The target was a DUF4252 domain-containing protein from Formosa: MKAQHSIFILAICFTLFLTSCNSTPTLQTYIVDHQEAPNFTTVDLPLSVLKVDQTKLNEDQKTAYNAIKRLNFLGYKKETTDSDTYLNEKTQVENILNDEAYNELMVINNHGGKFTLKYLGDDDQSIDELIVYGNAKDTGFGILRVLGDDMNPSQIMSLAKVLEQGDVDMSQVEGLVKFFN

The starting binder was a nanobody of 126 residues: QVQLQESGGGLVQAGGSLRLSCAASERDSSIKAMGWFRQGPGKEREFAAAIIWSDGKTYYADSVKGRFTISRDNDKNTVYLQMNSLKPDDTAVYYCAASLTSSYKILLRAGYYLYWGQGTQVTVSS

Predicted structure:
């Protein structure tokens, strides 16, 4: 290739790079940008460190639990003196999650609060990524990204229903739930 | 655990009517919607109708719109499918199903229903 063609190719690539990024931030970029920010807390755990009493789960719920491989959590803890920062960050996250790429799967209500489950994926049989969003106006908000292998929608809903009803000892997971309280 | 039981299937002449019922074994407040799916001979299971439990809003597949009516009785934990102007192409096993979501886009998809009945056969003779 002639040196002139290489220069044109580099200029085209540079131009394309400069015209990117006028879109709403993705959830991934939001998490990366805020993982060390004040009042934010992050945890990136493989699910293997969270033990659930599987003797209390039916077969579908066990399959759903075992399909989950990684948890990535970002929490914002509201300070009593800074409601404006809380509202600004909450609004940004909610705008990100209102993008058409995120489909609402269900809402969970329990004594720990209201949790909205959204998903990425377009297959009846498998969810690519599950997002759990929770917000308590006096405490803060949290985003849990759930990554897995062959996460089946109805099996995930079955497991989530058990968590809503409190029928299973989820003591290792309760630390994440208590963050919102 | 909630179990769904269909009834009311059978043989009917083309142009006739049939009413299907689906009873839930108990009230489960986490159920947000119920629907009917059907599977004809050699065909994939397909959506027919759904009803949102909280407000009674209904949705229909184009193939049944205007002929089928889904309804509910909250006191009996029962959903109904009134099928009018039946055609031979309506011959199928009809399944009742329940979902934990009220999101319309998802309710068209069988994979987002948690509870399923055993099915009831509807046969429409020409």
């Amino acid at each position: 290739m002639k040196a002139q063609h290489s220069i044109f190719i580099l200029a085209i690539c540079f131009t394309l790079f400069l015209t990117s990024c006028n879109s709403t931030p993705t959830l991934q970029t939001y998490i990366v940008d805020h993982q060390e920010a004040p009042n934010f807390t992050t945890v990136d755990l493989p699910l293997s460190v969270l033990k659930v009493d599987q003797t209390k789960l039916n077969e579908d719920q066990k399959t759903a639990y075992n399909a989950i491989k990684r948890l990535n959590f970002l929490g914002y803890k509201k300070e009593t003196t800074d409601s404006d920062t809380y509202l600004n960050e909450k609004t940004q996250v909610e705008n990100i999650l209102n993008d058409e790429a995120y489909n609402e799967l269900m809402v969970i209500n329990n004594h720990g609060g209201k949790f909205t489950l959204k998903y990425l994926g377009d297959d009846d049989q498998s969810i690519d990524e599950l997002i759990v969003y929770g917000n308590a106006k006096d405490t803060g908000f949290g985003i849990l990204r759930v990554l897995g292998d062959d996460m089946n929608p109805s099996q995930i809903m079955s497991l989530a229903k058990v968590l809503e009803q409190g029928d299973v000892d989820m003591s290792q997971v309760e630390g994440l739930v208590k963050f919102f309280n | 655990q909630v179990q769904l039981q269909e009834s009311g299937g059978g043989l009917v002449q083309a142009g006739g009517s049939l009413r299907l019922s689906c009873a839930a074994s108990e009230r489960d407040s986490s159920i947000k919607a119920m629907g009917w799916f059907r599977q004809g001979p050699g065909k994939e299971r397909e959506f027919a109708a759904a009803i949102i439990w909280s407000d009674g809003k209904t949705y229909y597949a184009d193939s049944v719109k205007g002929r089928f009516t889904i309804s509910r009785d909250n006191d009996k934990n029962t959903v109904y499918l009134q099928m009018n102007s039946l055609k031979p192409d309506d011959t199928a096993v009809y399944y009742c199903a329940a979902s934990l979501t009220s999101s319309y886009k998802i309710l068209l998809r069988a994979g987002y229903y948690l509870y399923w009945g055993q099915g009831t056969q509807v046969t429409v003779s020409s």

The site we will look at spans a strand carrying target residues N103 to M106, a strand carrying Y119, an acidic loop from G121 to Q125, and a helix running through P153, S154, M157, S158 and K161. Numbering is sequential along each chain and follows no antibody scheme.

Every structure and every effect on binding here came from a computational model, and none was measured. Each design was compared with the best one so far, which I will call the reference. At first that was the starting nanobody, which the model could not place on the target with confidence.

## Design 1: I106M, L114M, Y115F

We began in the binder's CDR3 loop, where I106M, L114M and Y115F together were predicted to destabilize the complex. Two branched side chains became flexible methionines, and a tyrosine lost its hydroxyl. The binding mode was uncertain before and after, so no contact explains the result.

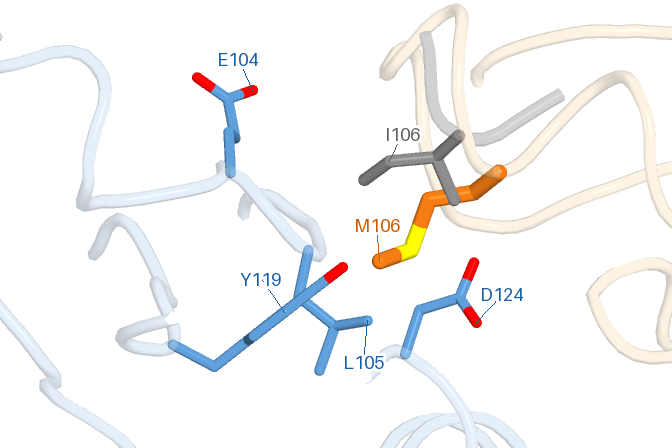
I106M is shown near target E104, L105, Y119 and D124, with the old side chain gray, the new one orange and target residues blue. Throughout, dashed lines are the polar contacts of just the one model drawn; the description keeps to bonds found in a majority of the models.

## Design 2: G111E

G111E, also in CDR3, was predicted to destabilize the complex. It put a negative side chain where there had been none and restricted the backbone. Either change could matter, but without a reliable placement we cannot tell.

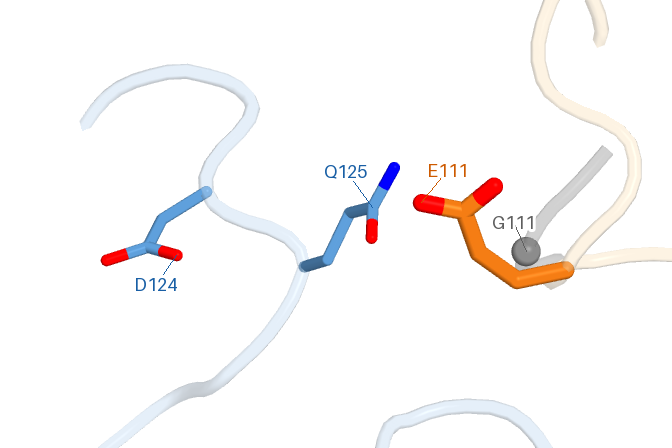
G111E is shown with target D124 and Q125.

## Design 3: Y112M, Y113H, L114F

Next came Y112M, Y113H and L114F, for which the prediction was a less stable complex. These edits rearranged the ring-bearing side chains along CDR3. The nanobody still had no settled position, leaving the cause open.

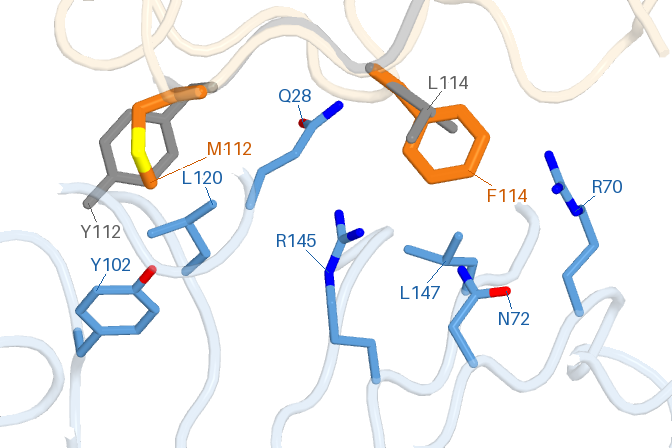
Y112M and L114F are shown, with the old binder laid onto the new pose, near target residues including R70, Y102, L120 and R145.

## Design 4: I106G, A110E, Y112N

The combination of I106G, A110E and Y112N was predicted to destabilize the complex. It stripped hydrophobic bulk from CDR3 and added a negative charge. With the docking still doubtful, none of the edits can be singled out.

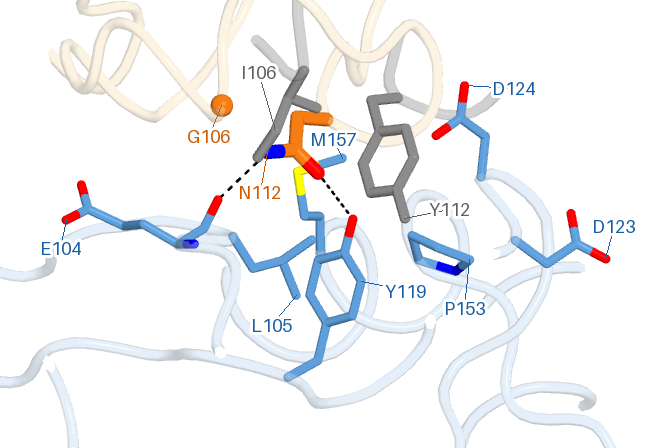
Y112N and I106G are shown with target residues including L105, Y119, D124 and M157.

## Design 5: D28Y, R109K, G111L

Pairing D28Y in CDR1 with R109K and G111L in CDR3 lowered the predicted stability of the complex. An acid became aromatic, one positive residue replaced another, and a glycine gained bulk. Again there were no trustworthy contacts to interpret.

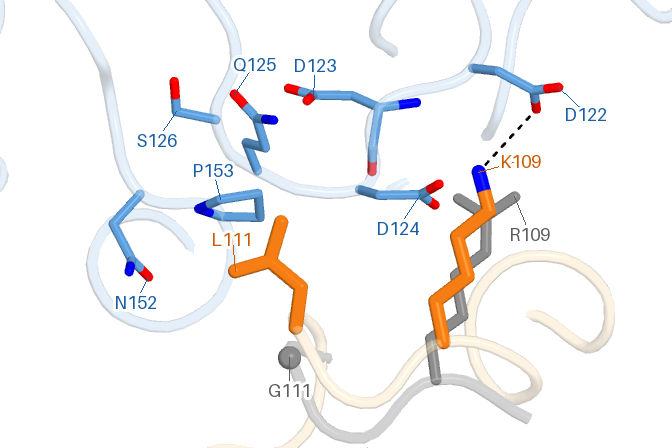
G111L and R109K are shown with target D122 to S126, N152 and P153.

## Design 6: D28N

On its own, D28N was predicted to destabilize the complex. Asparagine keeps roughly the shape of aspartate without the charge, so the charge may have been useful, although neither version was placed reliably. The starting nanobody remained the reference.

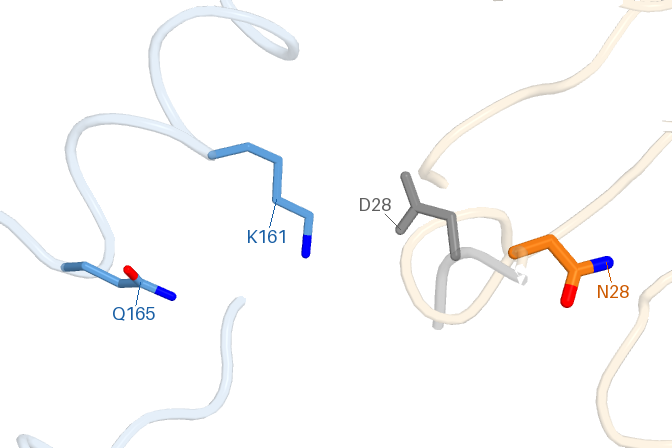
D28N is shown with target K161 and Q165.

## Design 7: S103D

S103D, in CDR3, was predicted to stabilize the complex greatly. The model now placed the nanobody with confidence, and the binder's D103 formed a hydrogen bond to the backbone of target E104. A carboxylate reaches farther than a serine hydroxyl and is a strong hydrogen-bond acceptor, which may have helped fix the loop against this strand. The edit was carried forward in the new reference.

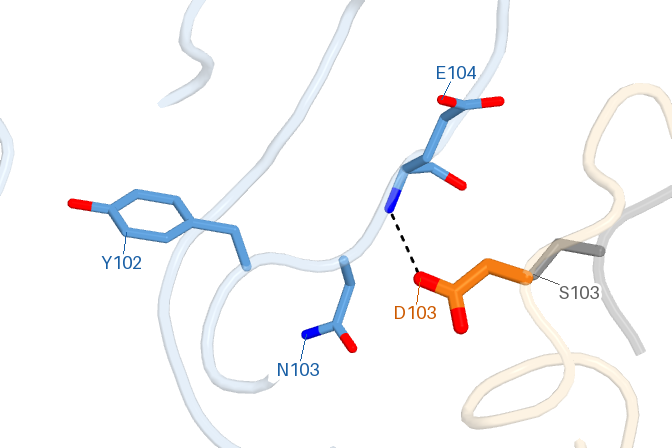
S103D is shown with target Y102, N103 and E104.

## Design 8: K32Y, R109K, A110R

K32Y in CDR1, together with R109K and A110R in CDR3, was predicted to destabilize the complex severely. In the reference, binder K32 and A110 had no lasting contact with the target, and R109 only grazed target D123. Yet after the edits the placement became uncertain again. Those sparse contacts do not explain so large a loss.

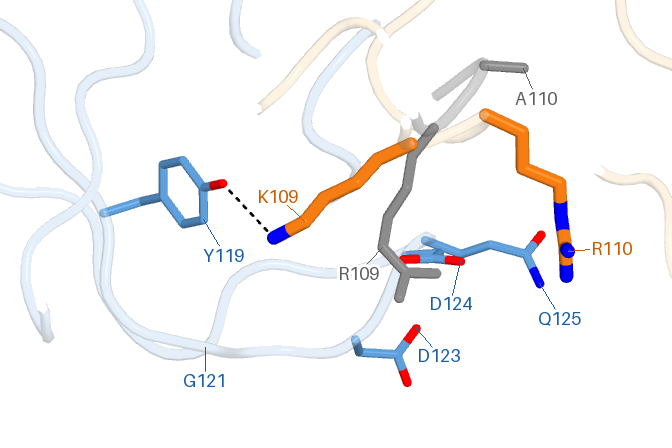
R109K and A110R are shown with target Y119, G121, D123, D124 and Q125.

## Design 9: A110R

Taken alone, A110R left the predicted stability essentially unchanged. Like the alanine before it, the arginine found no steady partner, while binder Y112 lost its contact with target M157. A positive charge might seem a natural match for this acidic site, but here it went unpaired. The reference stayed as it was.

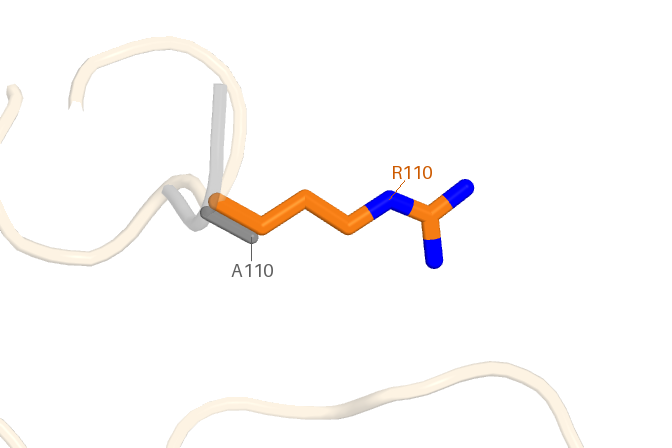
A110R is shown with no target residue close enough to be drawn.

## Design 10: T101F

A large destabilization was predicted for T101F in CDR3. The binder's threonine had been hydrogen-bonded to the backbone of target E104, and with phenylalanine the model could no longer settle on a binding mode. The ring has no hydroxyl and needs much more room, so it probably suited this close approach to the strand poorly.

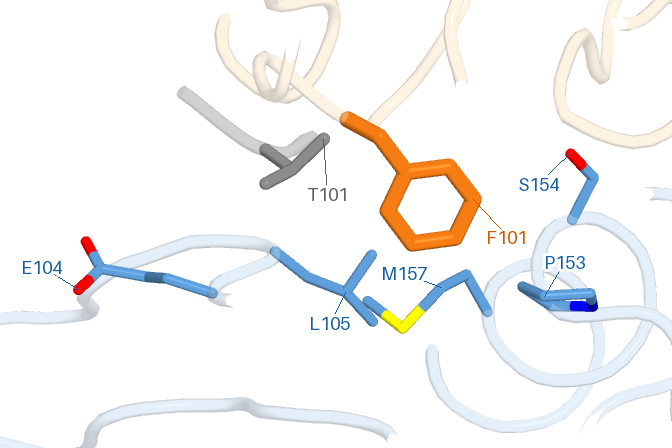
T101F is shown with target E104, L105, P153, S154 and M157.

## Design 11: I106G, R109K, A110R

Together, I106G, R109K and A110R were predicted to stabilize the complex by a wide margin. Binder I106 had rested against target N103, whereas the glycine only brushed target Y119. Where R109 had skimmed target D123, K109 hydrogen-bonded to the backbone of D122 and lay against D124. Binder R110 now formed a salt bridge with target D124 and leaned on Q125.

The rest of CDR3 adjusted too. Binder T101 moved its hydrogen bond from the backbone of target E104 to that of L105 and gained contact with M157. Binder D103 traded the E104 backbone for target Y119, and binder L100 left target M106.

Recall that A110R alone was neutral, and that R109K and A110R fared badly alongside K32Y. Perhaps glycine let the loop bend so that its positive residues reached the acidic patch. But I106G also appeared in the unfavorable design 4, so the credit belongs to the combination. All three edits joined S103D in the new reference.

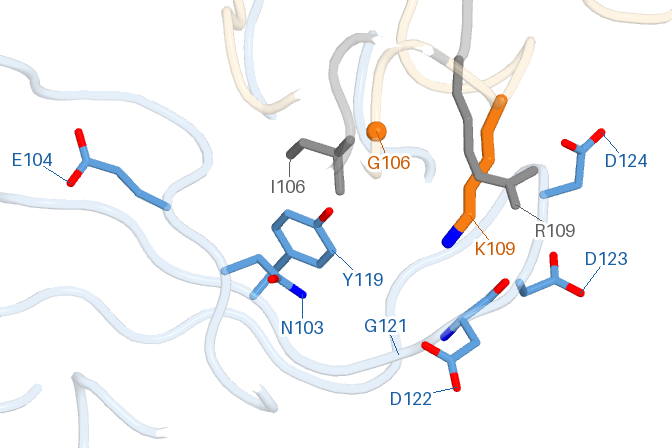
R109K and I106G are shown with target N103, E104, Y119 and G121 to D124.

## Design 12: T101Y

T101Y was predicted to destabilize the complex sharply. In this reference, the threonine hydrogen-bonded to the backbone of target L105 and nestled against L105 and M157. With tyrosine, the placement was no longer dependable. Its hydroxyl sits at the far end of a ring and evidently could not stand in for threonine's. As with phenylalanine, size is a likely problem.

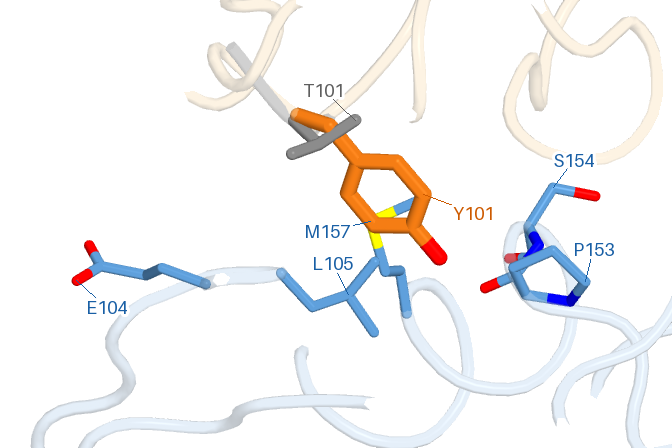
T101Y is shown, with the variant laid onto the earlier design's pose, near target E104, L105, P153, S154 and M157.

## Design 13: D103W

With D103W, the predicted stability of the complex fell steeply. The aspartate's hydrogen bond to target Y119 gave way to a tryptophan lying against target E104. Binder T101 lost its hold on target L105, and binder K105 lost its hydrogen bond to the backbone of target E100.

New contacts did appear, from binder L100 to target S158, R110 to Q125, and the G111 backbone to D124, but they apparently did not compensate. Taken with the original serine, this suggests that the position favors a compact, strong acceptor.

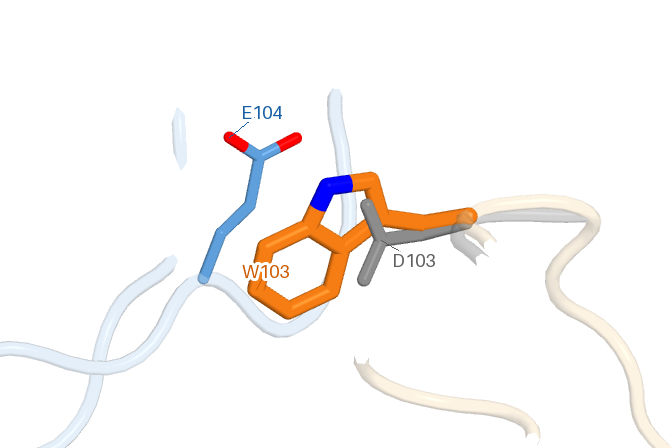
D103W is shown, with the old binder laid onto the new pose, beside target E104.

## Design 14: L114N

L114N, in CDR3, was predicted to destabilize the complex. The leucine had lain against target S154 and S158 on the helix, and the asparagine instead hydrogen-bonded to the S154 backbone. The binder's G111 backbone and Y112 also gained hydrogen bonds, to target D124 and the E104 backbone respectively.

However, binder D103 lost target Y119 and sat close to the like charge of target E104. Binder T101 no longer rested on target L105, and binder K105 let go of target E100. The leucine may therefore have helped hold the whole loop in register.

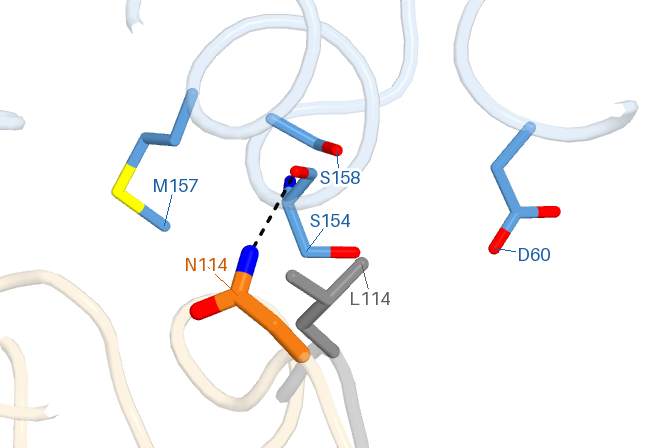
L114N is shown with target D60, S154, M157 and S158.

## Design 15: S30E, K109E, Y115F

S30E in CDR1, with K109E and Y115F in CDR3, was predicted to destabilize the complex heavily. Binder S30 had touched and hydrogen-bonded to target K161, Y115 had lightly met that same lysine, and K109 had engaged target D122 and D124. Afterwards the binding mode was uncertain. Repulsion between E109 and the acidic loop is a plausible cause, though that edit was never tested alone.

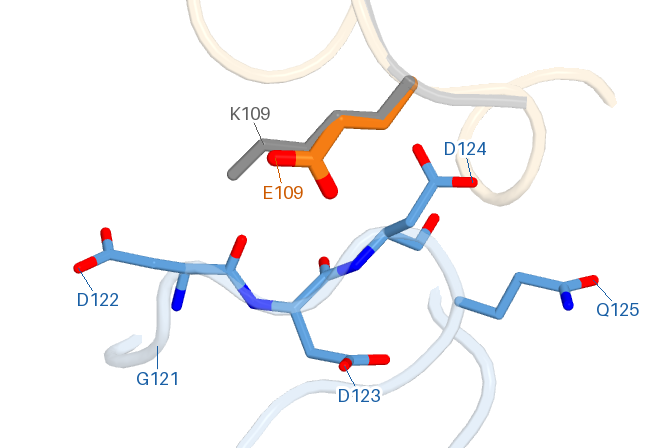
K109E is shown, with the variant laid onto the earlier design's pose, near target G121 to Q125.

## The overall picture

The best was design 11, carrying S103D, I106G, R109K and A110R. It had a confidently modelled interface and was predicted to form a far more stable complex than the starting nanobody.

Its sequence was: QVQLQESGGGLVQAGGSLRLSCAASERDSSIKAMGWFRQGPGKEREFAAAIIWSDGKTYYADSVKGRFTISRDNDKNTVYLQMNSLKPDDTAVYYCAASLTSDYKGLLKRGYYLYWGQGTQVTVSS

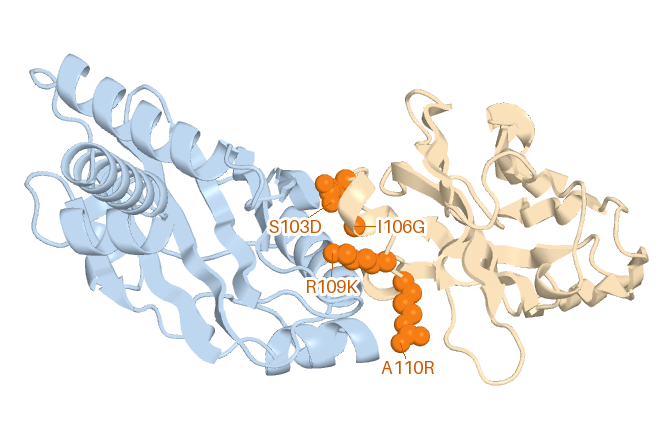
The whole final complex is shown with the target pale blue, the binder pale orange and the side chains that differ from the start as orange spheres.

So what does this target want? Along its strands, the predictions favored compact polar side chains: threonine at binder position 101 for the L105 backbone, and aspartate at 103 for Y119. Binder K105 added hydrogen bonds to target N103 and the E100 backbone. At the acidic loop, they favored lysine at 109 and arginine at 110, in combination with glycine at 106.

On the helix side, the modelled interface relied on hydrophobic cover, with binder L100 on target M157, L114 on S154 and S158, and Y112 bridging P153, L105 and Y119. The backbone of binder G111 bonded to target D124 and S154, while CDR1 met target K161 through a salt bridge from D28 and a hydrogen bond from S30. Many of these positions were never varied alone in a reliable pose, so their preferences are less certain.

The predictions argued against aromatic rings at binder positions 101 and 103, against asparagine in place of leucine at 114 and, more tentatively, against negative charge facing the acidic loop.